Target, ribonuclease HII from Mycoplasmatota: MNKFEQDLLKDNQPIEYLAGTDEAGRGCLAGPLVVGAVILPRDYHNPAIKDSKKLSEKKRLELYDEIINVAISYQIIVMSVKEVEDLNPKRASIVGMERAISRLSVKPDLILTDAEKIDAKFNYIAIIDGDNLSQTIGAASILAKVYRDNLMQEYHQQFPQYHFDQNKGYGTKHHLAMLKEHGYTAIHRKTYQPIKTMVAENLE

Starting minibinder: DEEEEFEFLMEKFFLLFEDFVEWLRERGYKNYQPYDFMGVAEEYLFKNDLDPSNESEFLYAFKKMMPKEYDLFLKFLKER

The two are predicted to dock like this:
């Protein structure tokens, strides 16, 4: 546990299994939303674990390997494009967190979420800026980000014109230009603009 | 590094615009989505060779392209 987690749990010393959970890809035009959940050993501390977006790609990959090897339990849930469309991105993140937590091989005594409120049946604390404050949320963030980036590299092989290996499905200038030139793909989120309008025009 | 800064900025604005869309819906403005604001601003920046990863230029584009919604956005931020 890092300093923040030690201070947070000072009055709750019997917490043996602390889980953290976070998502990646909520604001993307394309690709799945990915949720990570992890339980780290109580005596584990690595100050290099930070918000995945503040790390270099090389450092994220190194930490990903360390996290999966040291974790007591971890889960990575892929919320499909269809699930994101059917639920909306906020709901998809929450459902993904609940699934990830439920599928951990060890039941957590306490769950730390990155600012999201989940079902009250779970014993959790939502922590604003949690991926910067909690090492365990930061680890979950790294799992989600690295796994999702790898999926986007695979989609780049299928749809090379959109540069998903670089933009990770975010609406960069190039990505928007390619949408106009080549249209949308099966992995574009049809409930997001501008794809929603493009889908409506195709039905007409 | 530049793409990672862009991803960070886009996630920041997307989460903020999710809250803004809900704030708008509560006040009867029901037909907005987060990418309505982001997409319009990005197209303006693209047309004018401006940098969508620059927060000040992004907000300027939002204001320029959707002045009514930008005024509501300022009110939303104040009440937040």
């Amino acid at each position: 546990m890092n300093k923040f987690e030690q201070d947070l749990l000072k009055d709750n010393q019997p917490i043996e299994y602390l889980a953290g959970t976070d998502e990646a890809g909520r604001g993307c035009l394309a690709g799945p939303l990915v949720v990570g959940a992890v339980i780290l050993p109580r005596d584990y501390h690595n100050p290099a674990i930070k918000d995945s977006k503040k790390l270099s790609e090389k450092k994220r990959l190194e930490l990903y390997d360390e996290i999966i090897n040291v974790a007591i339990s971890y889960q990575i849930i892929v919320m499909s494009v269809k699930e994101v469309e059917d639920l909306n991105p906020k709901r998809a993140s929450i459902v993904g967190m609940e699934r990830a937590i439920s599928r951990l091989s060890v039941k957590p005594d306490l769950i730390l979420t990155d600012a999201e409120k989940i079902d009250a049946k779970f014993n959790y604390i939502a922590i604003i800026d949690g991926d910067n404050l909690s090492q365990t949320i930061g680890a979950a963030s790294i799992l989600a980000k690295v796994y999702r980036d790898n999926l986007m590299q695979e989609y780049h092989q299928q749809f090379p014109q959109y540069h998903f290996d670089q933009n990770k499905g975010y609406g960069t200038k190039h990505h928007l230009a390619m949408l106009k030139e080549h249209g949308y793909t099966a992995i574009h989120r049809k409930t997001y603009q501008p794809i929603k309008t493009m889908v409506a025009e195709n039905l007409e | 590094d530049e793409e990672e800064e862009f991803e960070f900025l886009m996630e920041k604005f997307f989460l903020l615009f999710e809250d803004f869309v809900e704030w708008l819906r509560e006040r009867g403005y029901k037909n907005y989505q987060p990418y309505d604001f982001m997409g319009v601003a990005e197209e303006y920046l693209f047309k004018n060779d401006l940098d969508p990863s620059n927060e000040s230029e992004f907000l300027y584009a939002f204001k320029k392209m959707m002045p009514k919604e930008y005024d509501l956005f300022l009110k939303f931020l104040k009440e937040r």

Every structure and outcome here is computed, and none comes from a measurement.

## Round 1: Phe14Trp

Problem: Does Phe14Trp, in the binder's first helix, disrupt its predicted association with the target?

Solution: Yes, severely, and the starting design stays. Binder Phe14 rests against target Arg26, Gly27, Pro89 and Tyr192, whereas the tryptophan variant cannot be placed on the target with confidence. The site probably has room for a single aromatic ring but not the larger indole.

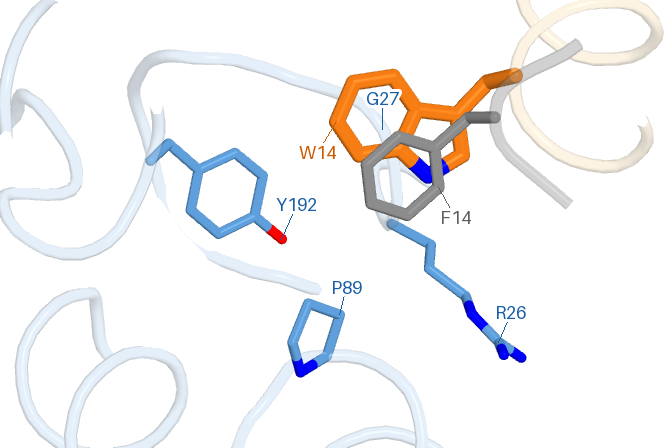
Phe14Trp near target Arg26, Gly27, Pro89 and Tyr192, with the old side chain gray, the new one orange and target residues blue. In every panel, a dashed line is a polar contact in that particular model; the discussion ignores those that don't recur across predictions.

## Round 2: Glu11Gln

Problem: Rate the effect of Glu11Gln, also in helix 1, on predicted binding.

Solution: Very harmful, most likely. Binder Glu11 hydrogen-bonds to target Tyr170 and the Gly27 backbone, and lies against Lys53. With glutamine, no reliable complex emerges. The two side chains are similar in size, which suggests that the charged carboxylate, a stronger hydrogen-bond acceptor, is what matters.

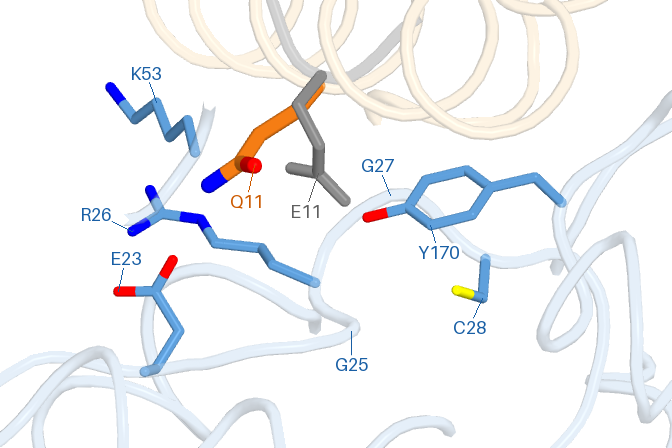
Glu11Gln beside target Gly27, Lys53 and Tyr170.

## Round 3: Glu18Trp and Asp36Leu

Problem: Is the variant with Glu18Trp in helix 1 and Asp36Leu in helix 2 an improvement over the best design so far?

Solution: No, it is predicted to be a large step backward. Binder Glu18 forms a salt bridge with target Arg26, while binder Asp36 only grazes target Gln193. The variant has no dependable placement. Losing the salt bridge is a plausible cause, but the swaps cannot be judged separately.

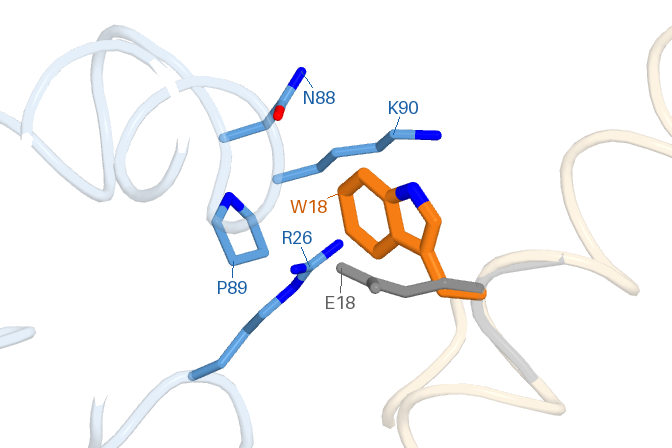
Glu18Trp, overlaid on the earlier design's pose, near target Arg26, Pro89 and Lys90.

## Round 4: Glu18Arg

Problem: Assess whether the Glu18Arg variant is likely to gain or lose affinity for the target.

Solution: It is expected to lose a great deal. The salt bridge to target Arg26 is no longer possible, and the binder's position becomes uncertain. Arginine puts a positive charge near target Arg26 and Lys90, probably turning attraction into repulsion.

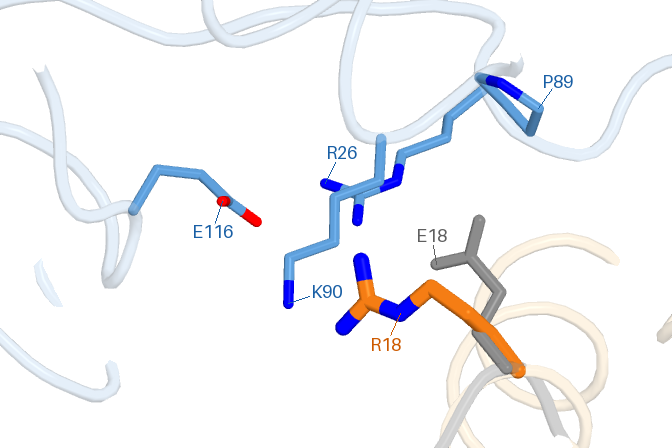
Glu18Arg, overlaid on the earlier pose, near target Arg26, Lys90 and Glu116.

## Round 5: Glu7Tyr and Glu42Tyr

Problem: Is binding enhanced by Glu7Tyr in helix 1 together with Glu42Tyr in helix 2?

Solution: No, predicted binding is greatly diminished. Binder Glu7 makes a salt bridge with target Lys145 and leans on Lys168 and Tyr170. Binder Glu42 just brushes target Gly171 and Leu176. The variant yields no convincing complex, perhaps because tyrosine cannot replace the charge pair, though either swap could contribute.

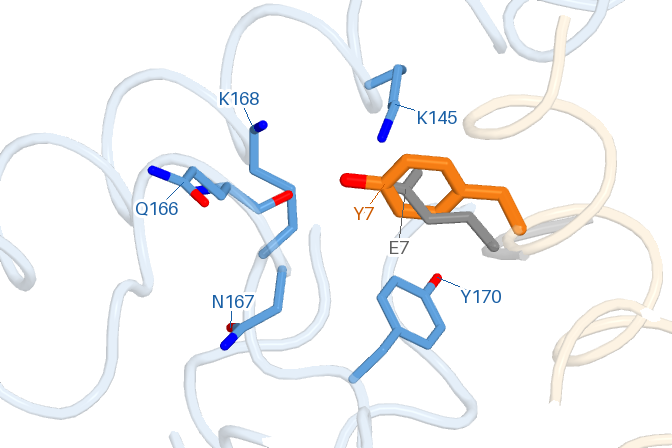
Glu7Tyr, overlaid on the earlier pose, near target Lys145, Lys168 and Tyr170.

## Round 6: Glu7Lys

Problem: Does Glu7Lys disrupt the binder's association with the target?

Solution: Yes, modelled association is badly disrupted. The acidic partner of target Lys145 is gone, and no trustworthy arrangement is found. A lysine here would sit near target Lys145 and Lys168, so repulsion probably compounds the loss of the salt bridge.

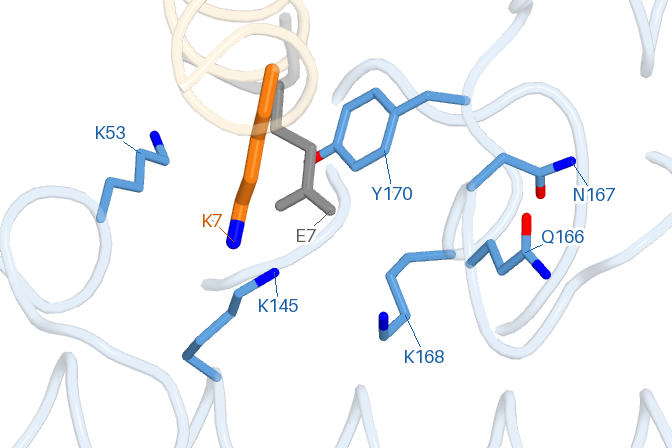
Glu7Lys, overlaid on the earlier pose, near target Lys53, Lys145 and Lys168.

## Round 7: Glu18Leu and Glu42Asp

Problem: Rate Glu18Leu plus Glu42Asp as a modification to the binder.

Solution: Very harmful to predicted binding, most likely. Leucine cannot keep the salt bridge to target Arg26, and aspartate shortens a side chain that hardly reaches target Gly171 and Leu176. The variant cannot be positioned reliably. Neither swap is isolated, but the result fits a need for acid at binder position 18.

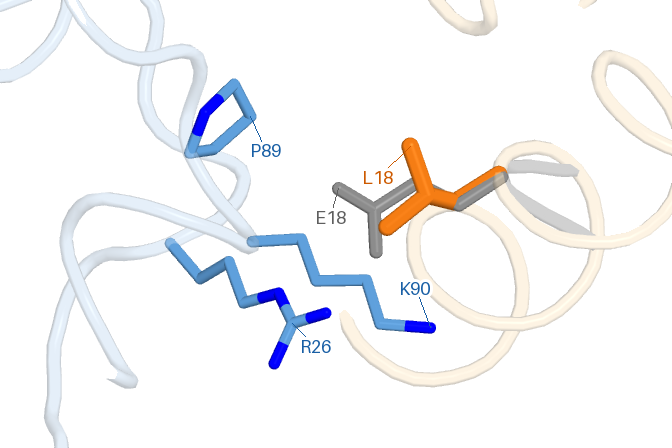
Glu18Leu, overlaid on the earlier pose, near target Arg26, Pro89 and Lys90.

## Round 8: Glu42Leu

Problem: Is the Glu42Leu variant an improvement over the best design so far?

Solution: Yes, a large predicted improvement, and the swap is carried forward. Like the glutamate, leucine only skims target Gly171 and Leu176, but nearby binder Phe46 gains contact with target Thr172. A medium-sized nonpolar residue may help helix 2 settle against this uncharged patch, although the contacts hardly explain so large a gain.

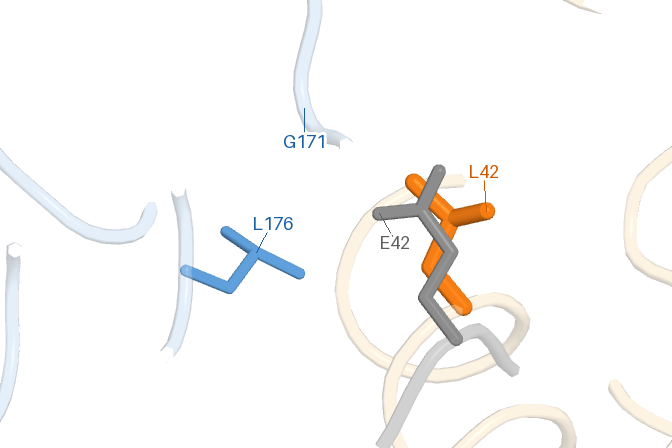
Glu42Leu beside target Gly171 and Leu176.

## Round 9: Glu11Asp

Problem: Assess whether adding Glu11Asp is likely to raise or lower affinity.

Solution: Likely neither; predicted affinity holds, and Glu11 stays. In the best design so far, binder Glu11 hydrogen-bonds to target Tyr170 and the backbone of Arg26 and Gly27, but sits near the like charge of target Glu23. The shorter aspartate keeps the Tyr170 bond, loses the backbone bonds, avoids Glu23 and forms a salt bridge with target Lys53. Binder Phe6 also loses touch with target Tyr170. The gains and losses seem to cancel.

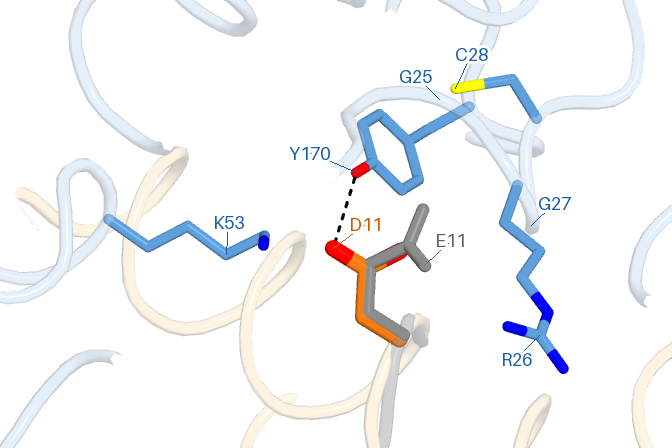
Glu11Asp among target Arg26, Gly27, Lys53 and Tyr170.

## Round 10: Glu7Gln

Problem: Is binding to the target enhanced by Glu7Gln?

Solution: No, computed binding is sharply diminished. Glutamine still lies against target Tyr170 and adds a hydrogen bond to the Gln166 backbone, but the salt bridge with target Lys145 becomes a hydrogen bond. Since shape is nearly unchanged, the negative charge appears to be what this position needs.

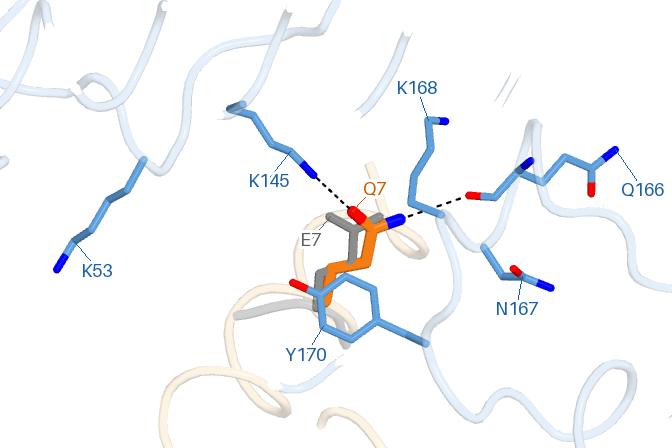
Glu7Gln beside target Lys145, Gln166 and Tyr170.

## Round 11: Glu7Gly and Glu11Tyr

Problem: Does Glu7Gly combined with Glu11Tyr disrupt association with the target?

Solution: Yes, severe disruption is predicted. The swaps remove both the carboxylate that pairs with target Lys145 and the one that bonds to target Arg26, Gly27 and Tyr170, leaving no credible complex. Glycine may also loosen the helix, and tyrosine may crowd the target loop, but their shares are unknown.

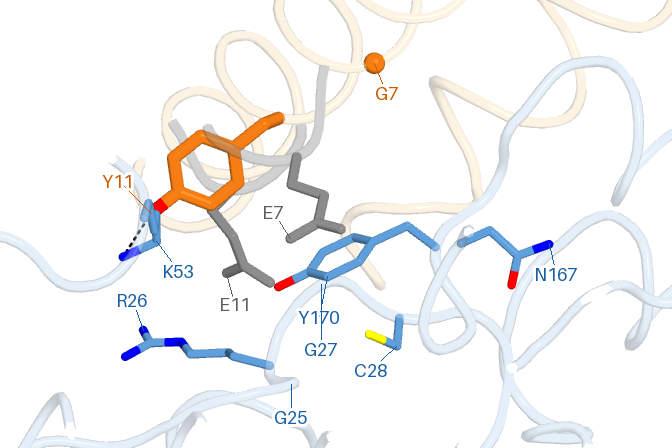
Glu7Gly and Glu11Tyr near target Arg26, Gly27, Asn167 and Tyr170.

## Round 12: Glu11Asp and Leu50Phe

Problem: Rate Glu11Asp paired with Leu50Phe, in a binder loop, for its effect on predicted binding.

Solution: Harmful, most likely. Binder Asp11 keeps hydrogen bonds to target Tyr170 and the Gly27 backbone, but loses Arg26 and lacks the Lys53 salt bridge of round 9. Since Glu11Asp alone is neutral, Leu50Phe or the combination seems responsible. Neither residue at position 50 steadily touches the target, so the mechanism is unclear.

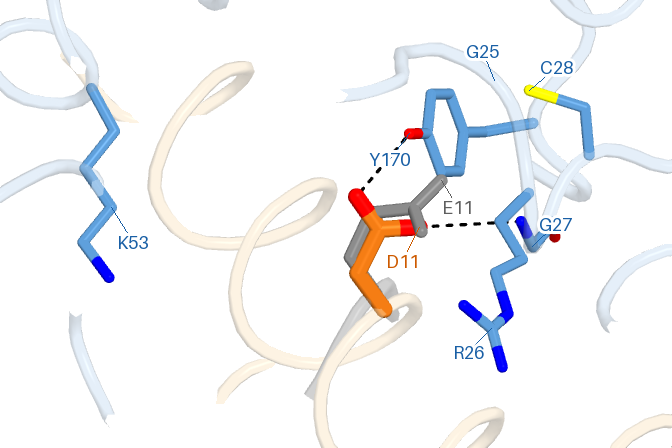
Glu11Asp near target Arg26, Gly27, Lys53 and Tyr170.

## Round 13: Phe8Val and Met10Arg

Problem: Is the variant with Phe8Val and Met10Arg, both in helix 1, an improvement over the best design so far?

Solution: No, it is a major step backward in predicted binding. Binder Phe8 lightly touches target Lys53, and binder Met10 lies against target Tyr170. The variant's placement is unresolved. Arginine may be a poor substitute for nonpolar methionine, and branched valine tends to weaken helices, so either could be responsible.

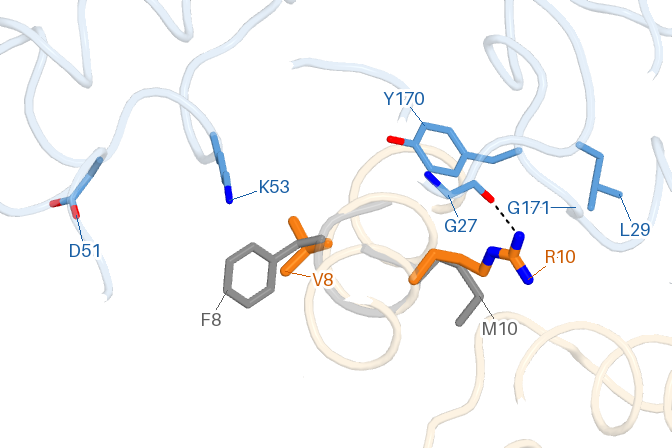
Phe8Val and Met10Arg near target Leu29, Lys53 and Tyr170.

## Round 14: Gln33Glu

Problem: Assess whether the variant with Gln33Glu, in the loop before helix 2, is likely to gain or lose affinity.

Solution: It is expected to gain affinity, and the swap joins Glu42Leu. Binder Gln33 hydrogen-bonds to the backbone of target Thr191 and Gln193 and rests on Tyr192 and Gln193. Glutamate makes only glancing contact with target Thr191 and Lys196. Direct contacts do not explain the gain, though attraction to the positive Lys196 might.

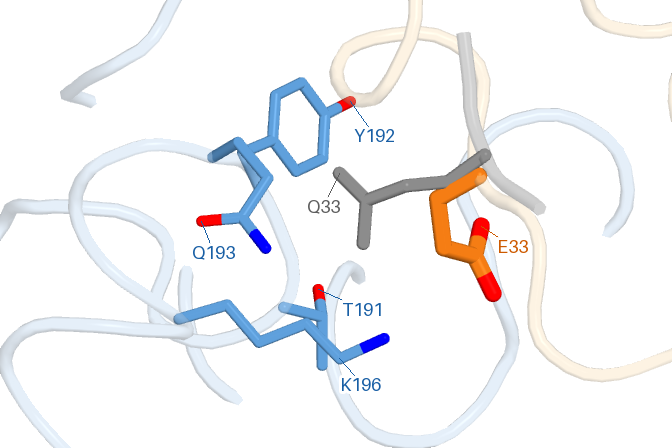
Gln33Glu beside target Thr191, Tyr192, Gln193 and Lys196.

## Round 15: Leu42Phe

Problem: Is binding to the target enhanced by Leu42Phe?

Solution: No, predicted binding is greatly diminished, and Leu42 stays. Leucine's faint contact with target Gly171 and Leu176 gives way to no lasting contact at all. Being nonpolar is apparently not enough, and the rigid ring may fit poorly, but so small a contact change leaves the size of the loss unexplained.

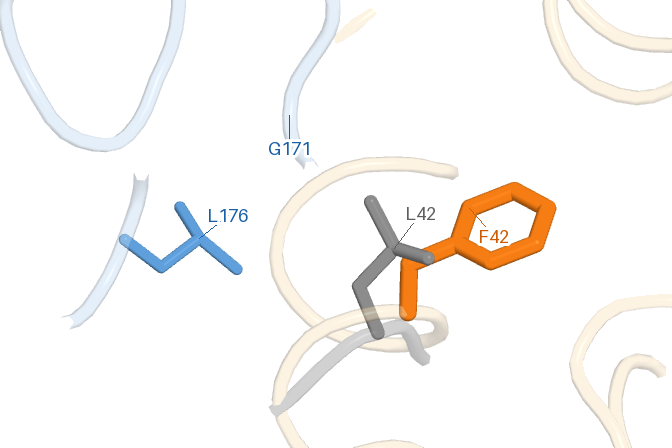
Leu42Phe near target Gly171 and Leu176.

## Round 16: Asp36Ser

Problem: Does Asp36Ser, in helix 2, disrupt the binder's association with the target?

Solution: No, modelled association is essentially unaffected, and Asp36 stays. In the best design so far, binder Asp36 hydrogen-bonds to target Gln193, which serine scarcely reaches. Meanwhile, binder Glu33 gains contact with target Tyr192 and a hydrogen bond to the Gln193 backbone, which may compensate.

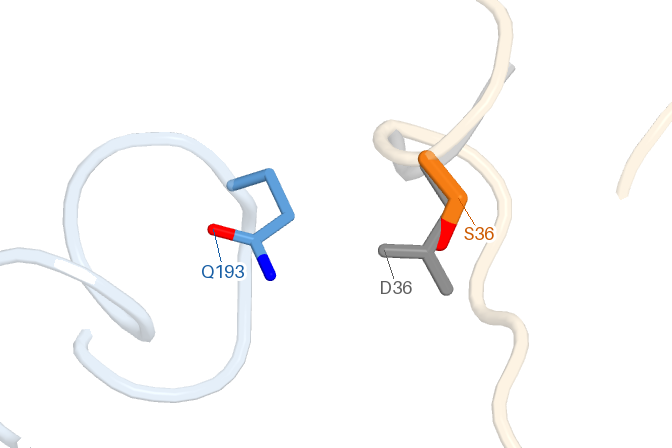
Asp36Ser beside target Gln193.

## Round 17: Glu3Gln and Gly39Leu

Problem: Rate Glu3Gln in helix 1 plus Gly39Leu in helix 2 for their effect on predicted binding.

Solution: Beneficial, most likely, and both are kept. Binder Glu3 touches target Gln166 and hydrogen-bonds to the Asn167 backbone; glutamine bonds to the backbone of both and rests on Asn167. Binder Gly39 has no stable contact, whereas leucine nestles against target Leu176, Gln193 and Pro194. Filling that largely nonpolar space may help, as may the added hydrogen bond, but neither swap is tested alone.

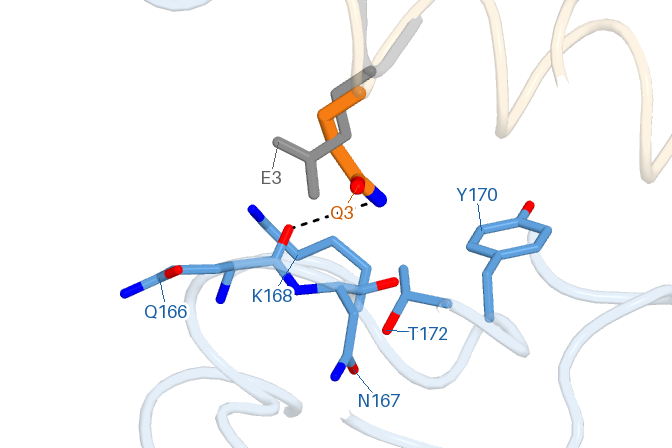
Glu3Gln beside target Gln166 and Asn167.

## Round 18: Asp71Glu

Problem: Is the variant with Asp71Glu, in helix 4, an improvement over the best design so far?

Solution: No, it is predicted to be on par, and Asp71 stays. Neither acid makes sustained contact with the target, which probably explains why this conservative swap matters little. The backbone of binder Asn31 gains a hydrogen bond to target Lys196, without evident benefit.

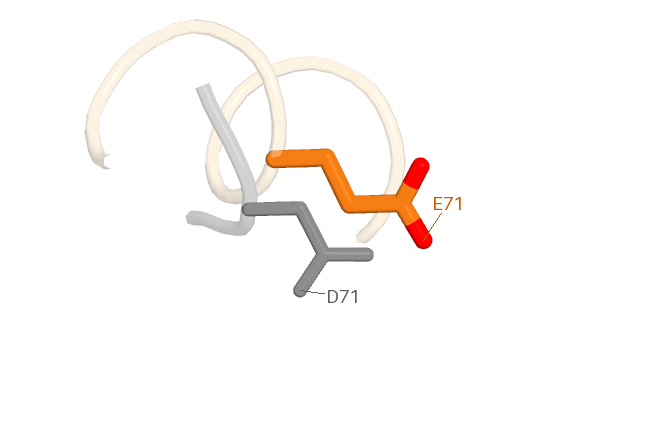
Asp71Glu, with no target residue close enough to draw.

## What the predictions favor

The best design overall carries Glu3Gln, Gln33Glu, Gly39Leu and Glu42Leu. It has a confidently modelled interface and is predicted to bind far better than the start.

Final sequence: DEQEEFEFLMEKFFLLFEDFVEWLRERGYKNYEPYDFMLVALEYLFKNDLDPSNESEFLYAFKKMMPKEYDLFLKFLKER

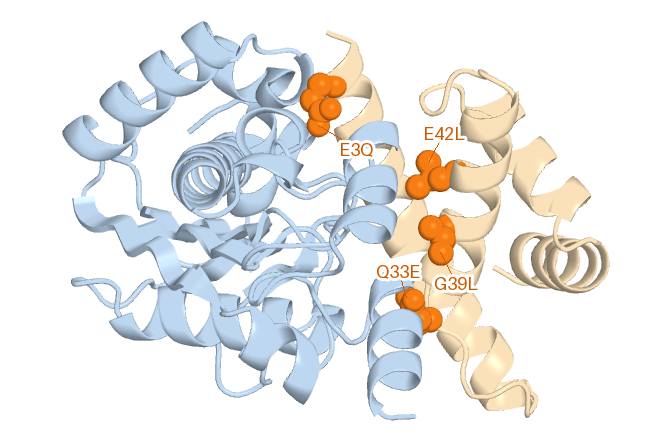
The final complex, with the target pale blue, the binder pale orange and side chains that differ from the start as orange spheres.

The predictions favor an acidic stripe along binder helix 1: Glu7 for target Lys145, Glu18 for target Arg26, and glutamate or aspartate at position 11 for target Tyr170. Nonpolar residues flank it, with binder Phe6 and Met10 on target Tyr170, and binder Phe14 among target Arg26, Gly27, Pro89 and Tyr192.

In and around helix 2, they favor leucine at 42, glutamate at 33 and, in company with Gln3, leucine at 39. Binder Tyr35 and Phe46 add aromatic packing, and binder Glu4, Glu43 and Asp49 pair with target Arg60, Lys180 and Lys173 respectively, though no swap tests them.

The predictions argue against neutralizing or reversing the charge at binder positions 7, 11 and 18, enlarging the ring at 14, placing an aromatic residue at 42, or combining Phe8Val with Met10Arg or Glu11Asp with Leu50Phe.